# Antibody mutations against a coil-containing phage protein

The target was a coil-containing protein from an unclassified Caudoviricetes virus.

Target sequence (residues written without a prefix): MTKHRHYDLIVAKAANMDLVVFIKLGDQWQVTGCHDNQVINIASHYDYFLCLHQHKEACLHWLKGGEIECLEGGTWLPFRRSHEWKKEAAVMNPTTKIRIKPKKEKRWIAYNRTTGSTYGTFDTKEVCEGYHPEHQHIEIEAEV

Starting Fv (H: for heavy, L: for light, each numbered sequentially): VH: QVQLQESGAELVRPGASVKLSCKASGYTFKHADMNWVKQRPGQGLEWIGNIETDTGYINYNQKFKDKATLTVDKSSNTAYIQLSSPTSEDSAVYYCTRSEKEYHYWGQGTTLTVSA VL: DIQLTQSPALMSASPGEKVTMTCSASSSVLFVYWYQQKPRSSPKPWIYLTSKLNSGVPARFSGSGSGTSYSLTISSMEAEDAATYYCQQESASSVTFGGGTKLELK

A model of the two together, with the target as the first chain:
């Protein structure tokens, strides 16, 4: 007798009923729910993915095609894995640090060296200089 | 689109083993369940069991565990149900159904009559 | 081992009437599927994933529900809607059908 297609996934869910279950319907991933239930609702002809509750939002973003990052050695690196679930997935480990990739844009600020005041942000150096021609003009990466 | 072709009607004597078939054609997905469903005249639908076409993993309804044997031939995309020691209680229409992702497909049914 | 209980077992409706039938599960399920069956015909997939209509199903049909409580509604009965309707659920180890609701034209 062979194993159920989702054997490892079913065993993981049975061992921790608080795991978040995602199902792919059509071309889109969605949450199936984290409800307590006496029956594990995983059928062989669907595609599923599991993660710890703490990773739910980042995992869903990633499953929907968004970018997430994983912290490795003090550096946030792109998380690039297939959407095929494996029991060794990083999102099954409570020590894993993941986040939705922050949106970053190049912006400009004007800095008054005499008062310490800052003004901005501005989209371009030219706009920044136009509003504050007397100040120091500094390019920054801003999370938006 | 998936189409299911079931074998033809059967008339058997009590105790004569019978094997019904269901061939899937058209565009099919690798990960599918083939189910068998029994319907006696004027009665509801009873699930007998299913078989995963890729792996051969089988689930049986406990009621049918000693009555039915499910098999699949992957090369021909054909599922089979064998009924052991048929009685008049086994006279019914037998449907095959195929589940792929959120889609379910049904055959037209095979009538089995077990005569005295 | 999830049981599905359909109510009522038998009902009738005149043309134009709103029809609602229910499917109750013994434990919470993710989805139910609905089938329409007419005499001497195989069951036809009717509603999938609780609320989505199969191809060719008239817009007067709808499905709803969550957890243990699900329903099929016909907004305005037509003669061709007279049939038996079955609900279904699926799990890792079993598939379950409800006992059916026979809908007759009054």
């Amino acid at each position: 007798m062979t194993k159920h297609r989702h054997y490892d996934l079913i065993v993981a869910k049975a061992a921790n009923m608080d795991l978040v279950v995602f199902i792919k319907l059509g071309d889109q991933w969605q949450v199936t729910g984290c409800h307590d239930n006496q029956v594990i609702n995983i059928a062989s002809h669907y595609d599923y993915f599991l993660c710890l509750h703490q990773h739910k939002e980042a995992c869903l973003h990633w499953l929907k095609g968004g970018e997430i990052e994983c912290l490795e050695g003090g550096t946030w690196l792109p998380f690039r894995r297939s959407h095929e679930w494996k029991k060794e997935a990083a999102v099954m480990n409570p020590t894993t640090k993941i986040r939705i990739k922050p949106k970053k844009e190049k912006r400009w600020i004007a800095y008054n060296r005499t008062t310490g005041s800052t003004y901005g942000t501005f989209d371009t150096k030219e706009v920044c200089e136009g509003y504050h021609p007397e100040h120091q003009h500094i390019e920054i990466e801003a999370e938006v | 689109q998936v189409q299911l072709q079931e074998s033809g009607a059967e008339l058997v004597r009590p105790g004569a083993s019978v094997k019904l078939s269901c061939k899937a054609s058209g565009y099919t997905f690798k990960h599918a369940d083939m189910n068998w469903v029994k319907q006696r005249p004027g009665q509801g639908l009873e699930w007998i069991g299913n078989i995963e076409t890729d792996t051969g993993y089988i689930n049986y309804n406990q009621k049918f565990k000693d009555k039915a044997t499910l098999t699949v031939d992957k090369s021909s995309n054909t599922a089979y149900i064998q009924l052991s020691s048929p009685t008049s209680e086994d006279s019914a229409v037998y449907y095959c159904t195929r589940s792929e992702k959120e889609y379910h497909y049904w055959g037209q049914g095979t009538t089995l009559t077990v005569s005295a | 081992d999830i049981q599905l209980t359909q109510s009522p077992a038998l009902m009738s409706a005149s043309p134009g009437e709103k029809v609602t039938m229910t499917c109750s599960a013994s434990s919470s399920v993710l989805f139910v599927y609905w089938y329409q069956q007419k005499p001497r015909s195989s069951p036809k997939p009717w509603i999938y994933l609780t609320s989505k209509l199969n191809s060719g199903v008239p817009a007067r049909f709808s499905g709803s529900g969550s957890g243990t409580s699900y329903s099929l509604t016909i907004s305005s009965m037509e003669a061709e809607d007279a049939a038996t309707y079955y609900c279904q659920q699926e799990s890792a180890s079993s598939v379950t059908f409800g006992g059916g609701t026979k809908l007759e034209l009054k």

All structures, and all verdicts on whether a mutation helped, hurt or left binding unchanged, came from computation rather than measurement.

## Design 1: H:T55D and H:Y57Q

These CDR-H2 mutations were predicted to diminish binding sharply, so the starting sequence remained the parent. H:Thr55 had only grazed Thr2 and Lys3, while H:Tyr57 had rested against Lys3 and His4. The variant could not be placed reliably on the target. Losing the broad aromatic surface was a plausible cause, although the new aspartate may have contributed.

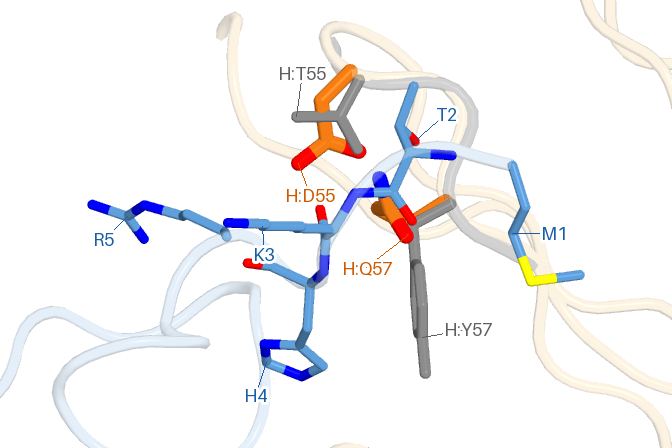
H:T55D and H:Y57Q overlaid on the parent pose near Thr2, Lys3 and His4, with old side chains gray, new ones orange and target residues blue. In every panel, a dashed line is a polar contact in that particular model; the description keeps to bonds found in a majority of the models.

## Design 2: H:K30I and H:E52M

Predicted affinity fell steeply with this pair, and it was dropped. H:Lys30 in CDR-H1 had made no lasting contact, but H:Glu52 in CDR-H2 had hydrogen-bonded to the Arg5 backbone and lain against Ser44. No dependable complex emerged. Methionine is a poor substitute for a carboxylate as a hydrogen-bond acceptor, which made position 52 the likelier culprit.

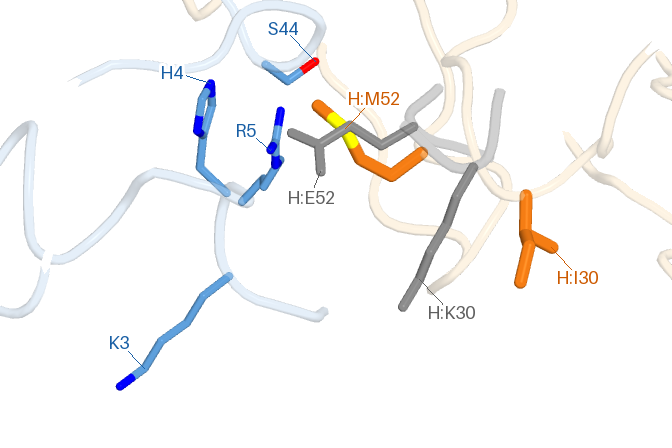
H:E52M and H:K30I superimposed on the parent pose, with Lys3, His4, Arg5 and Ser44.

## Design 3: H:T55I and H:S99G

This design ranked far lower than the parent sequence and was discarded. Its binding mode was uncertain. Isoleucine removed a hydroxyl at the edge of Thr2 and Lys3, while glycine deleted the CDR-H3 side chain that had sat against His45. Glycine may also have loosened the loop, but the two effects could not be separated.

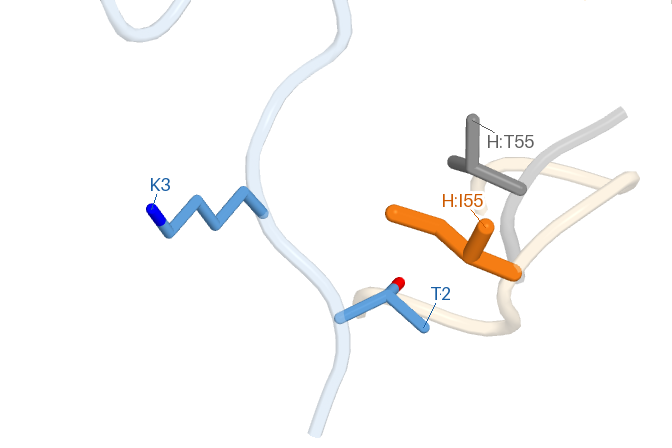
H:T55I laid over the parent pose beside Thr2 and Lys3.

## Design 4: H:T55N and L:S28Y

Together these were predicted to boost binding, and the design became the parent sequence. Where threonine had made only glancing contact, H:Asn55 nestled against Thr2 and hydrogen-bonded to the Lys3 backbone, a natural job for an amide. In CDR-L1, L:Tyr28 kept the serine's backbone hydrogen bond to Asn41 and reached out to His35. Either mutation, or both, could have supplied the gain.

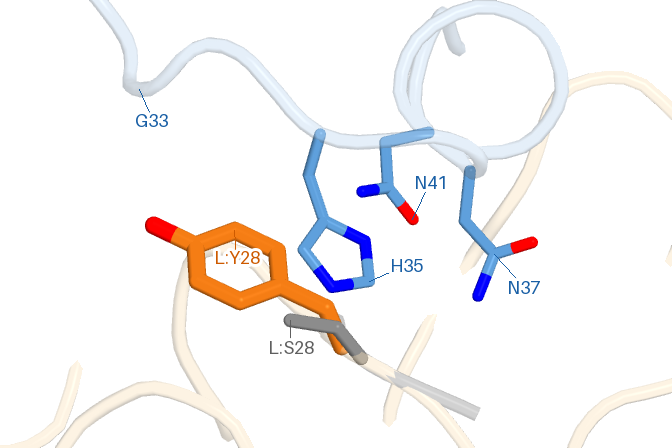
L:S28Y with Gly33, His35, Asn37 and Asn41.

## Design 5: H:K101R and L:S91D

Predicted affinity held about level, and the parent sequence was kept. H:Arg101 in CDR-H3 preserved the lysine's backbone bonds to His45 and added contact with Tyr46, but brought its positive charge near Lys24. In CDR-L3, L:Asp91 gave up the serine's faint contact with Ile40 through Ala43. Elsewhere, Arg5 gained salt bridges to H:Asp33 and H:Asp54 and a bond to the H:Ala32 backbone. Gains and penalties may have cancelled.

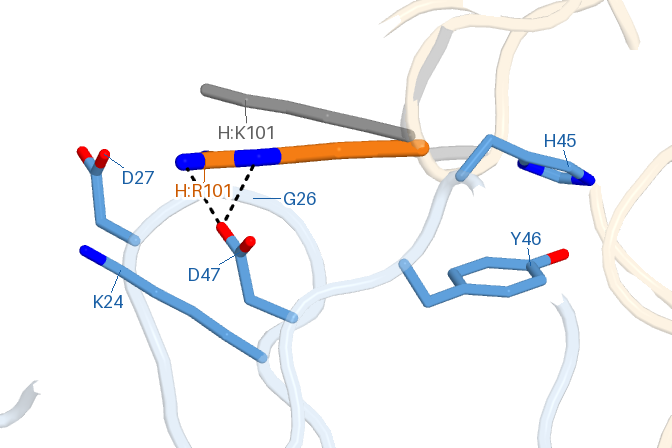
H:K101R among Lys24, Gly26, Asp27, His45 and Tyr46.

## Design 6: H:H31Y and H:E100D

The pair ranked much lower and was not carried forward. H:His31 in CDR-H1 had both leaned on Arg5 and hydrogen-bonded to it, whereas H:Glu100 in CDR-H3 had merely brushed His45. No trustworthy structure was obtained. Tyrosine is longer than histidine and may have fitted poorly against Arg5, though shortening the acid could also have disturbed CDR-H3.

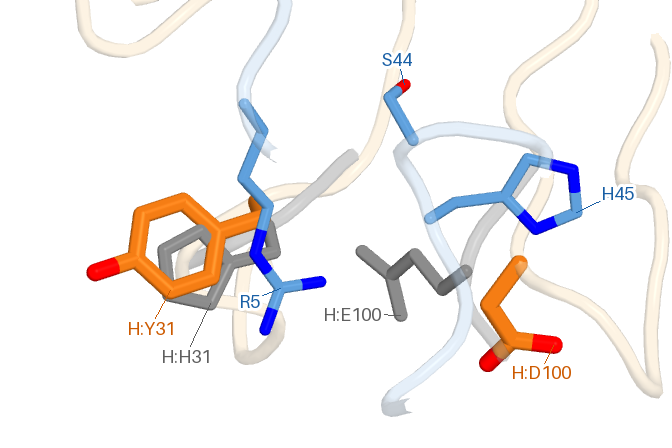
H:H31Y and H:E100D overlaid on the parent pose near Arg5, Ser44 and His45.

## Design 7: H:E52S and L:A92L

Predicted affinity fell, leaving the parent sequence in place. H:Ser52 lost the glutamate's contacts with Arg5 and Ser44, presumably because it was too short. The backbone of L:Ala92 in CDR-L3 had bonded to His4 and to the main chain of Ile40 and Ile42. Leucine pressed against His4 and Ile40 but kept only the Ile40 bond. The added hydrophobic contact apparently did not repay these losses.

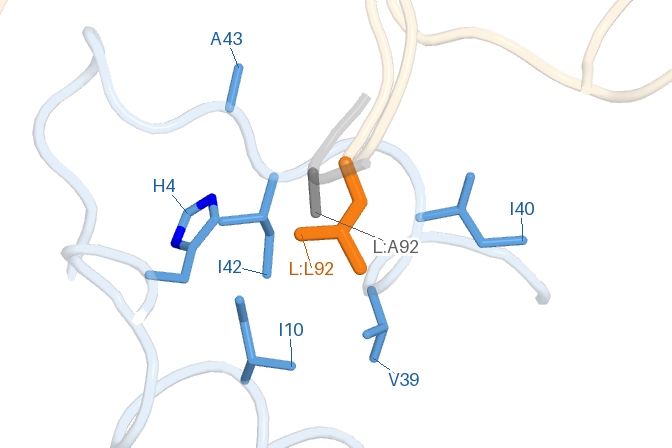
L:A92L with His4, Ile10, Ile40 and Ile42.

## Design 8: L:V29Y and L:L49Y

These mutations were predicted to diminish binding severely and were rejected. L:Val29 in CDR-L1 had scarcely reached Asn41, and L:Leu49 in CDR-L2 had formed a hydrophobic contact with Leu25. The variant had no well-defined placement. A bulky ring could have crowded Leu25 or, at position 29, distorted the loop.

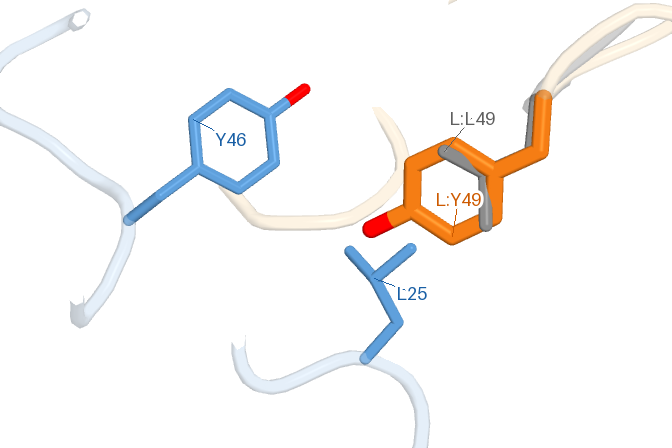
L:L49Y superimposed on the parent pose beside Leu25 and Tyr46.

## Design 9: L:A92R

Predicted affinity rose with this single mutation, which joined the parent sequence. The alanine's backbone bonds disappeared, and arginine instead lay along Val39 and Asn41 and hydrogen-bonded to Asn41. Its long aliphatic stem and polar tip suited that mixed surface.

Its neighbors adjusted too: L:Ser91 took over the backbone pairing with Ile42, L:Ser93 bonded to His4, and L:Glu90 settled against His45. The benefit may therefore have come partly from reseating CDR-L3.

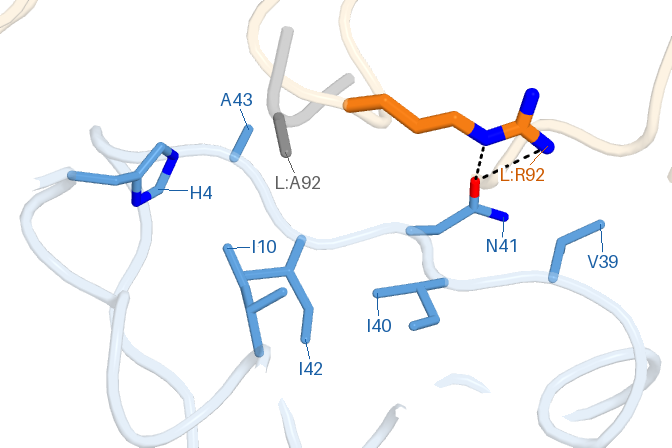
L:A92R with His4, Val39, Ile40, Asn41 and Ile42.

## Design 10: L:S91W and L:R92H

This combination ranked lower and was set aside. L:Trp91 touched Thr32 and Asn41 but lacked the serine's backbone pairing with Ile42. L:His92 only skimmed Asn41, losing the arginine's hydrogen bond and its Val39 contact. L:Tyr28 also lost its bond to Asn41, and L:Glu90 its close fit against His45, suggesting that the rings had unsettled the surrounding loops.

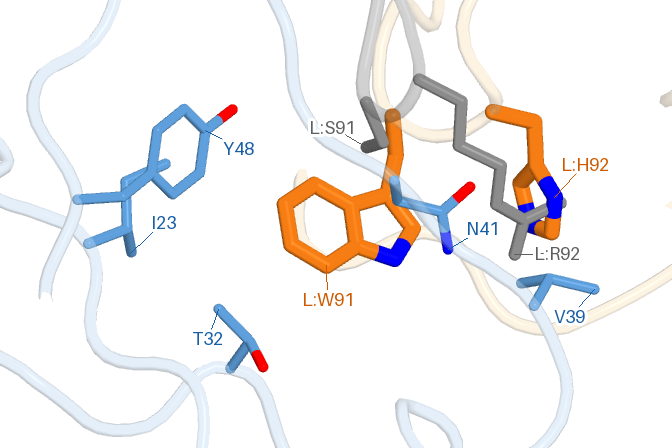
L:R92H and L:S91W near Thr32, Val39 and Asn41, with the parent binder laid onto the new pose.

## Design 11: L:L30S and L:R92K

Predicted binding was essentially unchanged, so the parent sequence stood. L:Leu30 in CDR-L1 had covered Thr32 and Asn41, whereas serine just reached Asn41. L:Lys92 traded the arginine's contacts for a light touch on Ile40, Asn41 and Ile42. A new salt bridge between H:Lys101 and Asp27 may have compensated. Alternatively, a long, positive side chain at position 92 may have mattered more than its exact contacts.

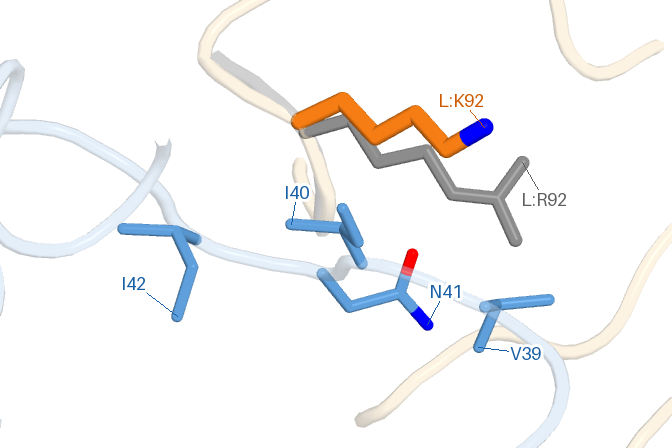
L:R92K beside Val39, Ile40, Asn41 and Ile42.

## Design 12: H:E102L and L:S91E

Predicted affinity fell dramatically, and neither mutation was kept. H:Glu102 in CDR-H3 had rested on Leu25 and hydrogen-bonded to the Gly26 backbone, a bond that a leucine side chain cannot make. L:Ser91 had sat against Asn41 while pairing with Ile42. With no credible complex to inspect, blame was uncertain. Aspartate at position 91 had been tolerated in Design 5, though in a different parent.

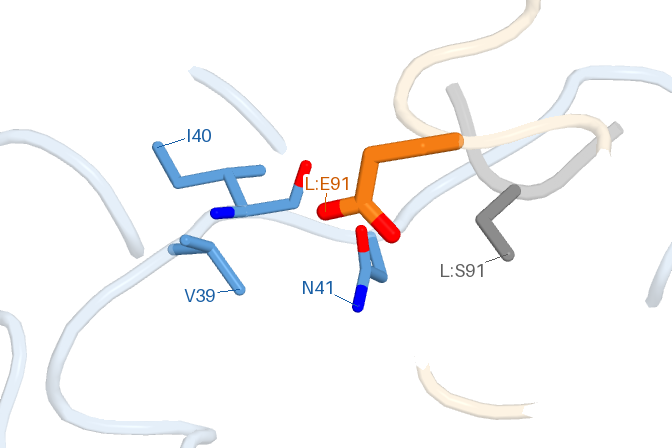
L:S91E overlaid on the parent pose near Val39, Ile40 and Asn41.

## Design 13: L:S27R

This lone CDR-L1 mutation was predicted to diminish binding and was dropped. Serine had been at the fringe of Val39, and arginine found no stable partner. The losses appeared elsewhere: L:Tyr28 no longer bonded to Asn41, L:Ser91 no longer paired with Ile42, and L:Glu90 eased away from His45. Even a peripheral residue could apparently affect how neighboring loops sat.

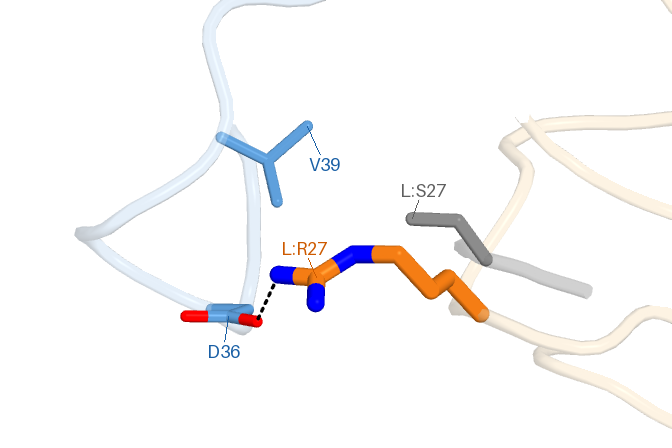
L:S27R with Asp36 and Val39.

## Design 14: H:D33S and L:Y33F

The design ranked higher and became the parent sequence. In CDR-H1, H:Ser33 kept the aspartate's hydrogen bond to Ser44 without its charge, but lost contact with His45. In CDR-L1, L:Phe33 lacked the hydroxyl that had bonded to Tyr46 and made only slight contact there.

Meanwhile, H:Glu52 switched its hydrogen bond from the Arg5 backbone to Ser44. H:Lys101 exchanged one backbone bond to His45 for one to Tyr46 and also bonded to the Gly26 backbone. The direct contacts did not explain the gain; this rearrangement, or a lower cost of burying polar groups, might have.

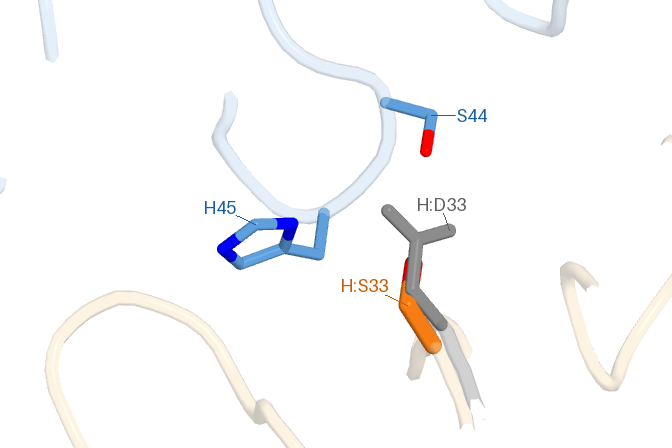
H:D33S beside Ser44 and His45.

## Design 15: L:E90P and L:R92T

These CDR-L3 mutations were predicted to diminish binding greatly and were not adopted. L:Glu90 had fitted against His45 and Tyr46 and hydrogen-bonded to both, while L:Arg92 had engaged Val39 and Asn41. The variant's position on the target was unresolved. Proline removed the carboxylate and constrained the backbone, and threonine lacked arginine's reach, so either could have been costly.

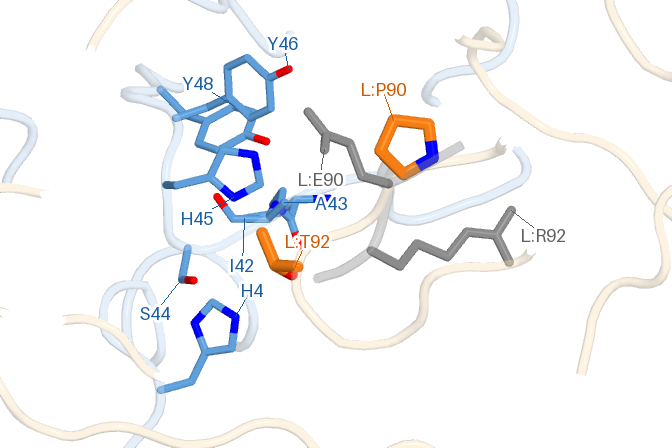
L:R92T and L:E90P superimposed on the parent pose near His4, Ile42, His45 and Tyr46.

## The best design and what the target favors

Design 14 was the best overall, carrying H:D33S, H:T55N, L:S28Y, L:Y33F and L:A92R. Its predicted affinity was far above that of the starting antibody, and its interface was modelled with confidence.

Final sequence: VH: QVQLQESGAELVRPGASVKLSCKASGYTFKHASMNWVKQRPGQGLEWIGNIETDNGYINYNQKFKDKATLTVDKSSNTAYIQLSSPTSEDSAVYYCTRSEKEYHYWGQGTTLTVSA VL: DIQLTQSPALMSASPGEKVTMTCSASSYVLFVFWYQQKPRSSPKPWIYLTSKLNSGVPARFSGSGSGTSYSLTISSMEAEDAATYYCQQESRSSVTFGGGTKLELK

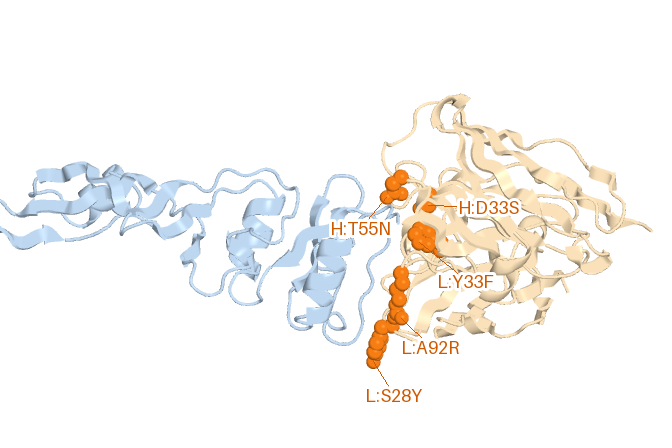
The final complex, with the target pale blue, the binder pale orange and side chains that differ from the start as orange spheres.

The predictions favored polar partners around the target's Ser44, His45 and Tyr46: glutamates at L:90 and H:52, serines at H:33 and H:99, and the backbone of H:Lys101. At the target's N-terminus, they favored asparagine at H:55 against Thr2, an aromatic ring at H:57 over Lys3 and His4, and histidine at H:31 against Arg5. The Ile23 and Leu25 patch was covered by hydrophobic L:Phe31 and L:Leu49, with H:Glu102 bonding to the adjacent Gly26 backbone.

From His35 to Ile42, the models preferred tyrosine at L:28, a small residue at L:91 and a long, basic one at L:92. Arginine there was the only gain traced to a single mutation, and arginine at L:27 the only loss.

The remaining cautions came from paired mutations and were less certain. The predictions argued against replacing the hydrogen-bonding glutamates, removing the H:57 ring, putting glycine at H:99 or proline at L:90, and adding bulkier rings at H:31, L:29, L:49 or L:91.